# A nanobody against a DUF3168 protein

The target is a DUF3168 domain-containing protein from Neisseriales. Its binding site spans helices and neighboring loops, where leucines and prolines offer nonpolar surface beside polar and acidic side chains.

Target sequence: MIEPTLVATFGPLVGGRVFADFAPAGTPLPFATYQQVGGRPVSFLEGAPASKKHARFQINVWSTSRQEAMTIIRLIEDLAVQVPLLGEIEGGAVALYDEAADRRGAMQDFSFWFDA

Starting nanobody sequence: EVQLVESGGGVVQPGGSLRLSCAASGFASIYLTSYWYRQAAGIERELIASITLGGSTNYVDSVKGRFTISRDNSENTMYLQMNSLRAEDTGLYYCAKFLAVFTPNGGYRVTLEEVWGQGTLVTVSS

Here is the predicted structure of the unmutated complex.
């Protein structure tokens, strides 16, 4: 599973506040969320499952500060492509604003290969 | 290499105030969260205040309303304003910073590091 490695790699940037899908209400900023949003299916000619899987993840960073959100997502980009994740960047970071919570987000997708 | 130096410690009466400073020096890094810790004799270091890159602050309950963490616009110096000091605030006060360091050799590599100062002594005499 790739998710524990994502949490261990990105957690230090947000004080360990990394969550699947959604952060609990009242979670201090900054925090990050991750969600699998796709991936390439892989099969072999013999019909056996591939030993590697491919998944695309959306990562969101939330902060009170635009500067902090963008700084953290850019560091995530740097970490995502080096050991242990060795992932691929799937486009540039996108700035988000959550009006209801008055917070700034940065969203970016990455893909990874991992053992099933 | 980033180095942190604390200053501003001293002897103060109960109810008094002190302002601690933490100056950072060294080559360029990305500073993330900065911290103040304190250590009383015979006790492990206690995290007492933090400030994130975005300016969000957090405090341990025993100092809320009395201590204020801040930094100047340069982000090279952070401060701890300590008001309404008590005897139990006596101890060695350390700053620490969490930061991203980019390695110049062998390509683009980032590592995450925590750097500590040497400490400054605060004595609240009753």
């Amino acid at each position: 599973m790739i998710e524990p490695t994502l949490v261990a790699t990105f957690g230090p940037l947000v004080g360990g506040r990394v969550f699947a899908d959604f952060a609990p209400a009242g979670t201090p900023l900054p925090f990050a969320t991750y969600q699998q949003v796709g991936g390439r299916p892989v099969s072999f000619l013999e019909g056996a499952p591939a030993s590697k899987k491919h998944a695309r993840f959306q990562i969101n960073v939330w902060s009170t500060s635009r500067q902090e959100a963008m700084t953290i997502i850019r560091l995530i980009e740097d970490l995502a492509v080096q050991v242990p994740l060795l992932g691929e960047i799937e486009g540039g970071a996108v700035a988000l604003y959550d009006e209801a919570a008055d917070r700034r987000g940065a969203m970016q997708d990455f893909s990874f290969w991992f053992d099933a | 290499e980033v180095q942190l130096v604390e200053s501003g410690g001293g002897v103060v009466q109960p109810g008094g105030s002190l302002r601690l400073s933490c100056a950072a020096s060294g080559f360029a890094s990305i500073y993330l969260t900065s911290y103040w810790y304190r250590q009383a004799a015979g006790i492990e270091r206690e995290l007492i205040a933090s400030i994130t890159l975005g300016g969000s602050t957090n405090y341990v309950d025993s100092v809320k309303g009395r201590f204020t963490i801040s930094r100047d616009n340069s982000e090279n110096t952070m401060y701890l304003q300590m008001n309404s000091l008590r005897a139990e605030d006596t101890g060695l006060y350390y700053c620490a910073k969490f930061l991203a360091v980019f390695t110049p050799n062998g390509g683009y590599r980032v590592t995450l590091e925590e750097v500590w100062g040497q400490g400054t002594l605060v004595t609240v005499s009753s």

All structures and binding effects described here are predicted by computation, not measured in a laboratory. Residues are numbered sequentially along each chain. Mutations are always in the nanobody, whose binding loops are CDR1, CDR2 and CDR3. Each variant is compared with its parent, the best design so far.

## CDR2 and its neighboring loops

Binder Leu53 in CDR2 lies against target Glu68 and Thr71, and its backbone hydrogen-bonds to Glu68. Binder Val110 in CDR3 meets target Asp78 and Leu79, with a backbone hydrogen bond to Gln82. What does Leu53Asn + Val110Tyr do?

Result: Predicted binding is much weaker, and the nanobody cannot be placed reliably. Asparagine may give up nonpolar contact, or tyrosine may crowd the target helix.

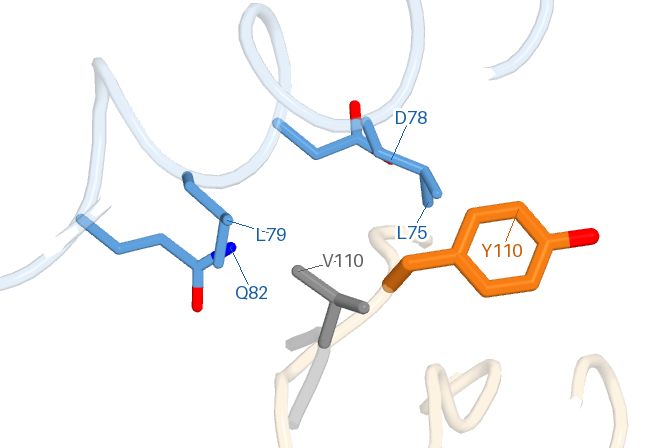
Val110Tyr, with the old side chain in gray, the new one in orange, and target Leu75, Asp78, Leu79 and Gln82 in blue. Throughout, dashed lines are the polar contacts of just the one model drawn; a bond that most other predictions lack is treated as absent in the text.

In CDR2, the backbone of Gly54 hydrogen-bonds to target Glu68, while binder Ser56 grazes target Leu29 and Thr64. How does Gly54His + Ser56Phe fare?

Result: The pair is computed to be strongly unfavorable, leaving the binding geometry uncertain. Glycine may permit a backbone shape that histidine strains, although phenylalanine could also contribute.

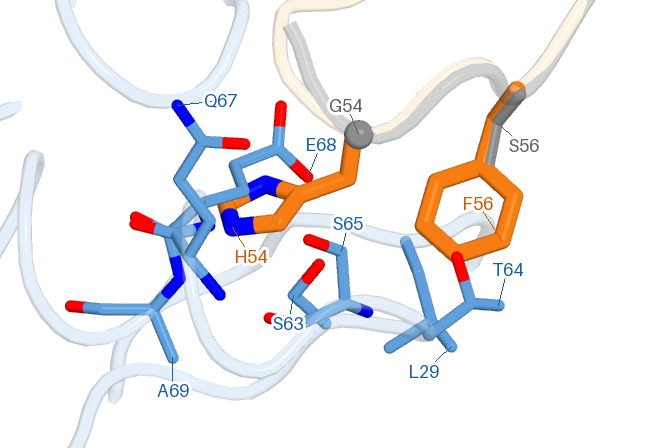
Gly54His + Ser56Phe, overlaid on the parent's pose, near target Leu29, Thr64 and Glu68.

Ile30 in CDR1 rests on target Leu75, and binder Leu53 on target Glu68 and Thr71. What follows from Ile30Met + Leu53Arg?

Result: Computed binding goes down sharply, and no dependable complex emerges. Arginine could in principle pair with Glu68, but leucine's compact nonpolar shape may matter more. Methionine's share is unknown.

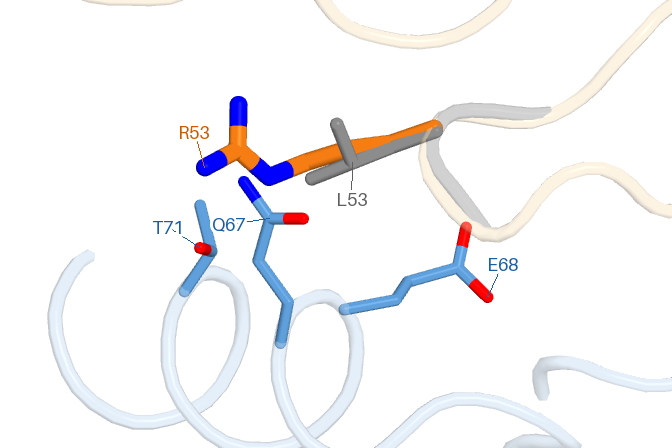
Leu53Arg, overlaid on the parent's pose, with target Gln67, Glu68 and Thr71.

Leu53Arg + Val110Ser changes the binder's contact with target Glu68 and Thr71 together with its contact with Asp78, Leu79 and Gln82. Does it help or hurt?

Result: It is expected to hurt badly, and the new contacts cannot be assigned. Replacing two nonpolar interface side chains with a charged one and a small polar one probably sacrifices packing.

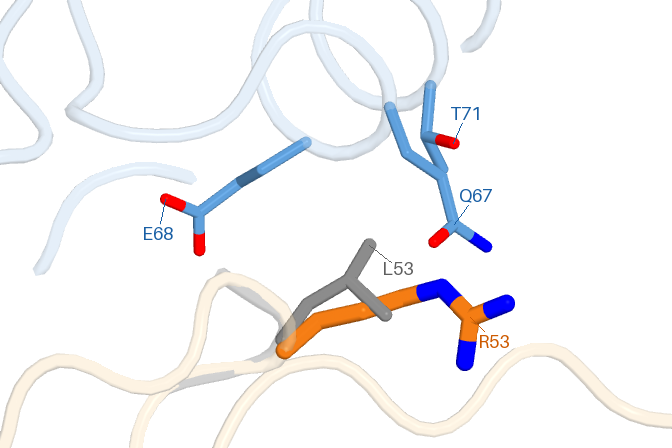
Leu53Arg in this variant, superimposed on the parent's pose beside target Gln67, Glu68 and Thr71.

## Around target Pro12, Leu29 and Leu75

Leu32 in CDR1 contacts target Leu75, and Phe98 in CDR3 sits against target Pro12. What is the effect of Leu32Phe + Phe98Ile?

Result: The variant is expected to reduce affinity greatly, and its placement is unresolved. Both positions remain hydrophobic, so shape is the likelier problem, perhaps the rigid ring at position 32.

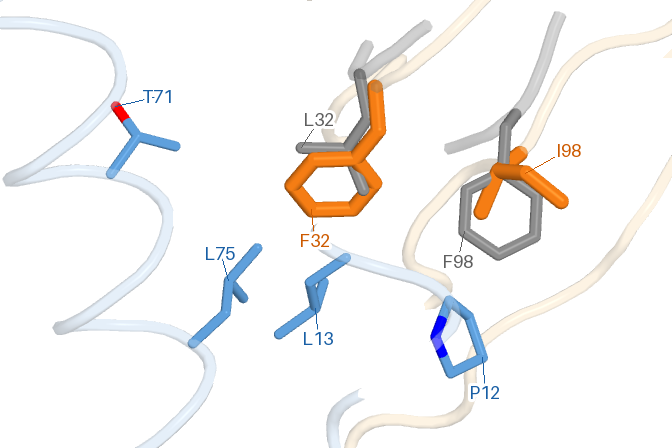
Leu32Phe + Phe98Ile with target Pro12, Leu13, Thr71 and Leu75.

Thr33 in CDR1 has no consistent target contact, and Ser56 in CDR2 only brushes target Leu29 and Thr64. How does Thr33Ile + Ser56Met compare with the parent?

Result: Predicted binding is stronger, and this variant becomes the parent. Ile33 has no consistent contact either, and Met56 just reaches target Leu29, but binder Ile30 gains contact with target Thr71. The benefit may come from an adjustment of CDR1, though neither mutation can be credited alone.

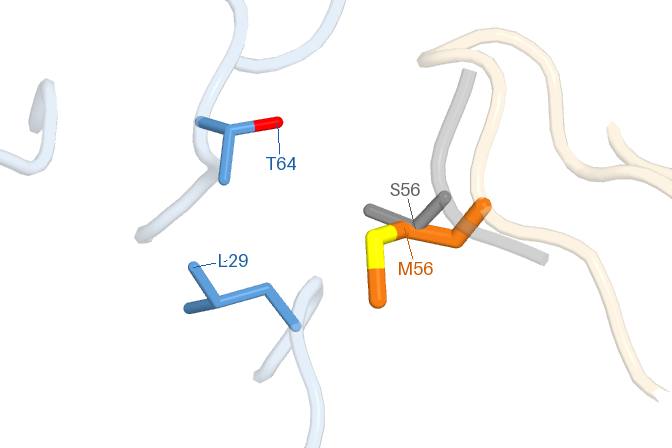
Ser56Met beside target Leu29 and Thr64.

In CDR3, Phe98 leans on target Pro12, while binder Tyr108 skims target Asp78 and Gln82. What happens with Phe98Val + Tyr108Gly?

Result: Computed binding goes up, and both mutations join Ile33 and Met56 in the new parent. Val98 keeps the Pro12 contact, and Gly108 lightly touches Gln82. Binder Ile33 now meets target Val14, and binder Thr52 regains a hydrogen bond to target Glu68 seen in the starting design. Removing one or both rings may let the loops settle more closely.

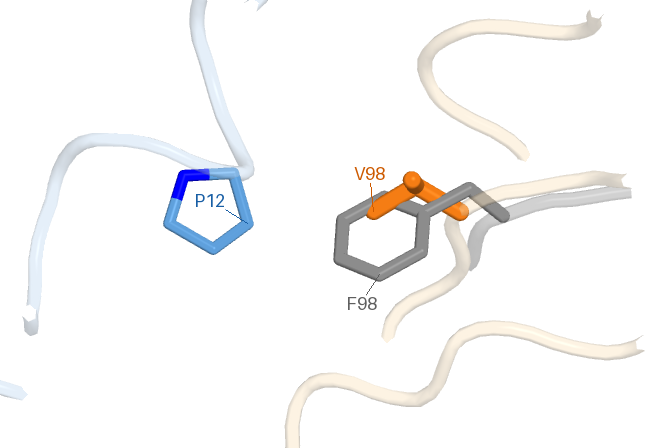
Phe98Val next to target Pro12.

## The rim, from target Gln82 to Pro30

Ala28 in CDR1 makes no lasting contact, and Arg109 in CDR3 only grazes target Gln82. What does Ala28Gly + Arg109Ser do?

Result: It is computed to be strongly unfavorable. Gly28 still lacks a partner and Ser109 still grazes Gln82, but binder Ile30 loses its contact with target Leu75. Glycine may loosen CDR1, although the serine could matter too.

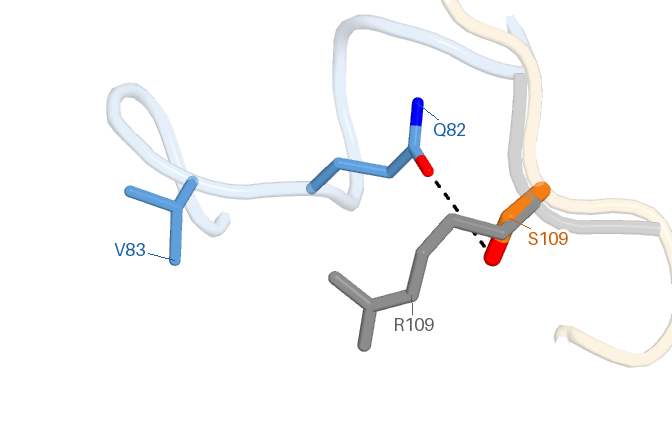
Arg109Ser with target Gln82 and Val83.

In CDR3, Asn105 has no regular partner, whereas Val110 contacts target Asp78 and Leu79 and bonds through its backbone to Gln82. How does Asn105Ser + Val110Pro fare?

Result: Predicted binding is far weaker, with no trustworthy arrangement of the complex. Proline lacks an amide hydrogen and restricts the backbone, so it may disrupt the bond to Gln82.

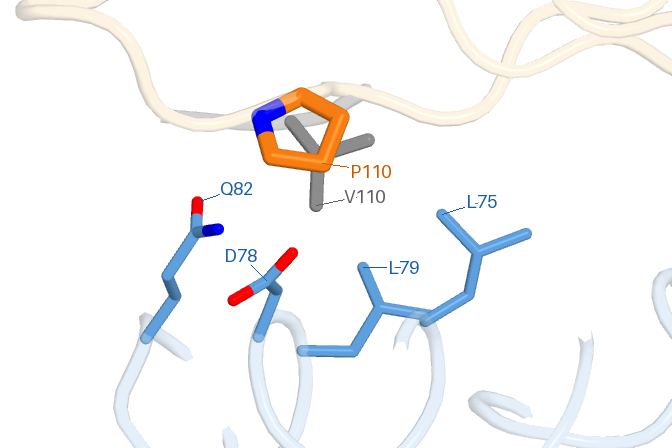
Val110Pro with target Leu75, Asp78, Leu79 and Gln82.

Binder Ile30 lies against target Thr71 and Leu75. Thr52 in CDR2 touches target Pro30 and hydrogen-bonds to Glu68. What follows from Ile30Tyr + Thr52Arg?

Result: The pair is expected to reduce affinity substantially, and the nanobody's position becomes uncertain. Both larger side chains may crowd the interface, and arginine removes a hydroxyl suited to bonding with Glu68.

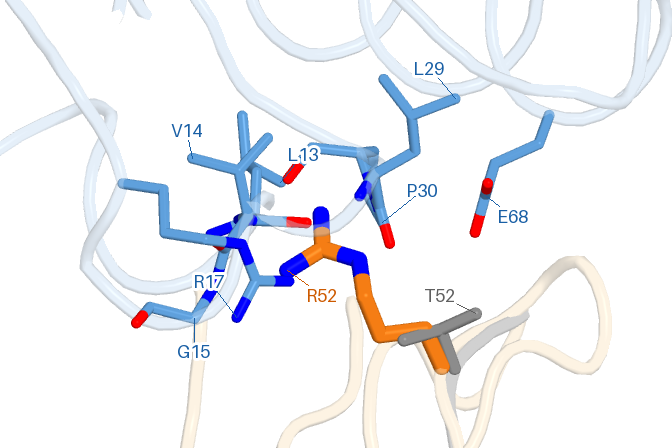
Thr52Arg, overlaid on the parent's pose, near target Arg17, Leu29, Pro30 and Glu68.

## CDR1 and CDR3

Neither Ser34 in CDR1 nor Thr103 in CDR3 consistently touches the target. What is the effect of Ser34Asp + Thr103Asp?

Result: Computed binding drops steeply, and no reliable binding mode is found. The parent's contacts do not explain this, though added negative charge might disturb a loop or repel acidic target residues.

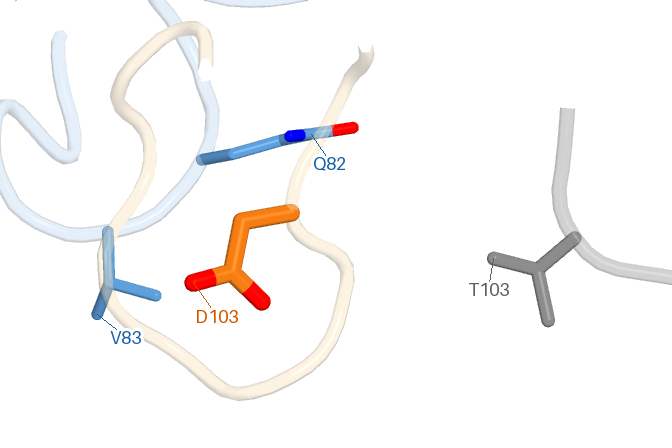
Thr103Asp, overlaid on the parent's pose, with target Gln82 and Val83.

Tyr31 and Ser34 both sit in CDR1 without a lasting target contact. How does Tyr31Phe + Ser34Asp compare with the parent?

Result: Predicted binding is essentially unchanged, and the parent is kept. Neither new residue engages the target. Asp34 is tolerated here, which suggests that the preceding loss comes from Thr103Asp or from the two aspartates together.

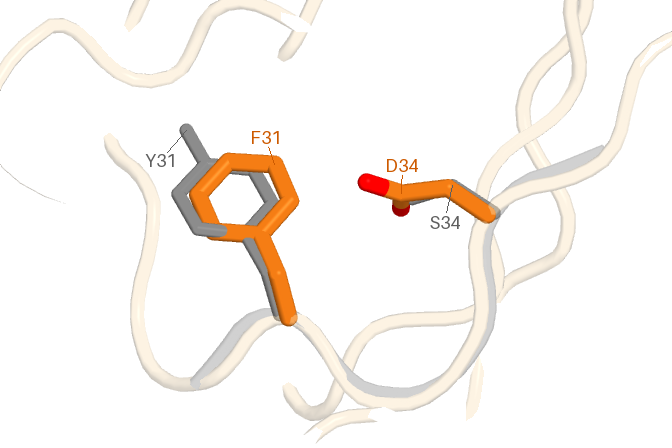
Tyr31Phe + Ser34Asp, with no target residue near enough to be drawn.

In CDR1, Ile33 contacts target Val14, and binder Tyr35 brushes target Gly15. What happens with Ile33Leu + Tyr35Gly?

Result: The change is expected to hurt considerably. Neither new residue holds a target contact, and the nanobody shifts. Binder Thr52 loses its hydrogen bond to target Glu68, and binder Val98 leaves target Pro12. The tyrosine ring or isoleucine's branching may help support the binding loops.

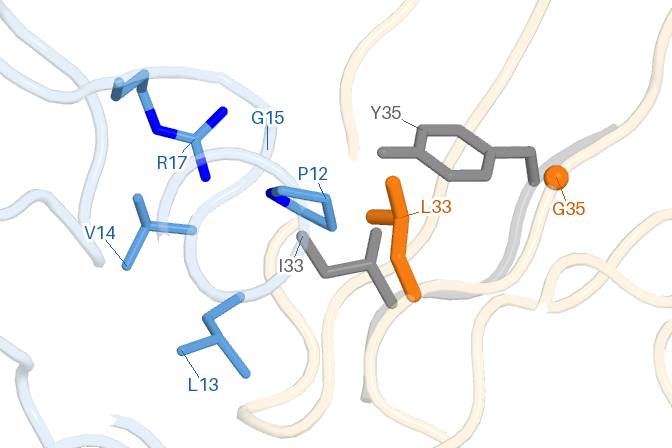
Ile33Leu + Tyr35Gly near target Pro12, Val14 and Gly15.

In CDR3, Val98 rests on target Pro12, while binder Val101 has no regular partner. Does Val98Tyr + Val101Thr help or hurt?

Result: It is computed to be highly unfavorable, and the new contacts are undetermined. Tyrosine may be too bulky or polar here, but phenylalanine fits in the starting design, so an effect of Thr101 on the loop is also plausible.

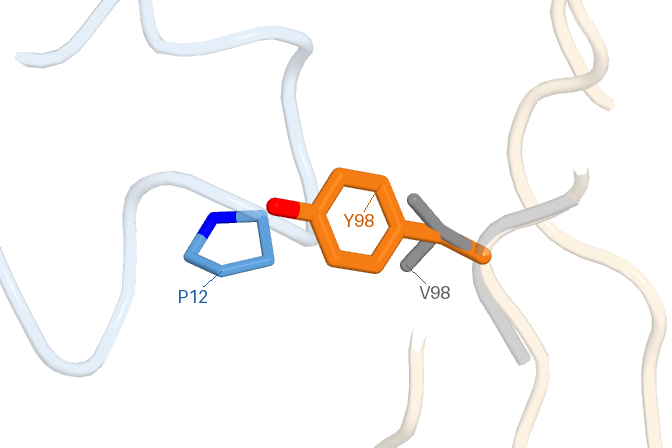
Val98Tyr, overlaid on the parent's pose, beside target Pro12.

Binder Leu32 touches target Leu75, and binder Val110 engages target Asp78, Leu79 and Gln82. What does Leu32Trp + Val110Leu do?

Result: Predicted binding is much weaker, without a well-defined complex. Both mutations add hydrophobic bulk, suggesting that at least one of these positions has little spare room.

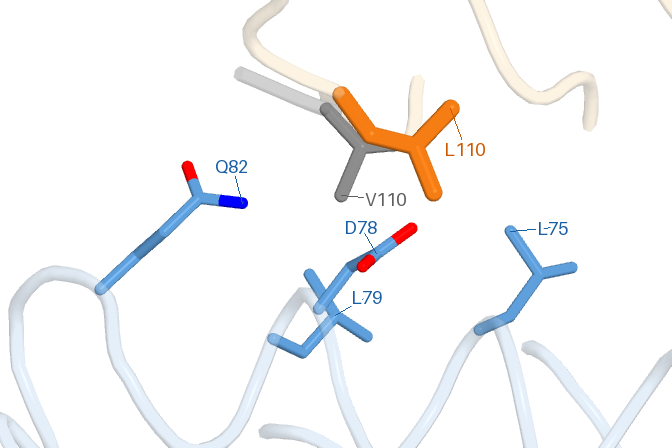
Val110Leu with target Leu75, Asp78, Leu79 and Gln82.

## The whole interface

The best design carries Thr33Ile + Ser56Met + Phe98Val + Tyr108Gly. Its predicted binding is far stronger than the starting nanobody's, and its interface is modelled with moderate confidence.

Final sequence: EVQLVESGGGVVQPGGSLRLSCAASGFASIYLISYWYRQAAGIERELIASITLGGMTNYVDSVKGRFTISRDNSENTMYLQMNSLRAEDTGLYYCAKVLAVFTPNGGGRVTLEEVWGQGTLVTVSS

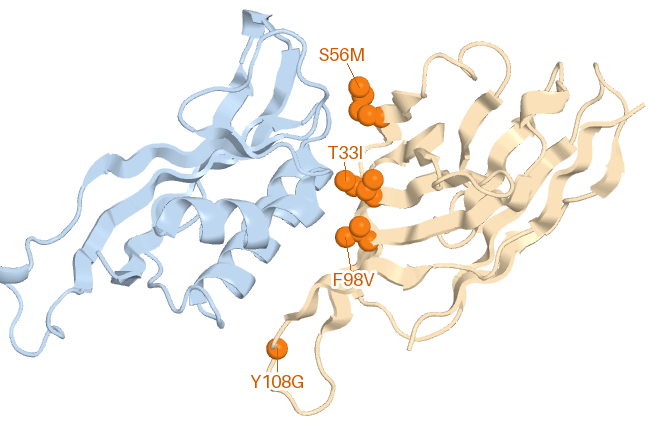
The final complex, with the target in pale blue, the binder in pale orange, and side chains that differ from the start as orange spheres.

The predictions favor a closely fitted nonpolar surface. Binder Ile30, Leu32, Ala100 and Phe102 gather around target Leu75. Binder Ile33, Val98 and Leu112 cover target Pro12, Leu13 and Val14, with Leu112 also reaching target Leu79.

Hydrogen bonds hold the modelled interface at target Glu68 and Gln82, largely through the binder's backbone. At Glu68, the favored binder residues are small polar Thr52, aliphatic Leu53 and flexible Gly54. At Gln82, the favored residue is compact, branched Val110. Along the binder's rim, Met56 and Gly108 belong to favorable pairs, but their separate contributions are unknown.

The predictions argue against extra bulk at binder positions 30, 32, 54 and 110, arginine at 52 or 53 despite the nearby glutamate, and polar replacements for Leu53 or Val110. They also discourage proline at 110, aspartate at 103, and glycine at 28 or 35. Each caution is inferred from paired mutations, but together they favor moderately sized hydrophobic contacts on loops that keep their shape.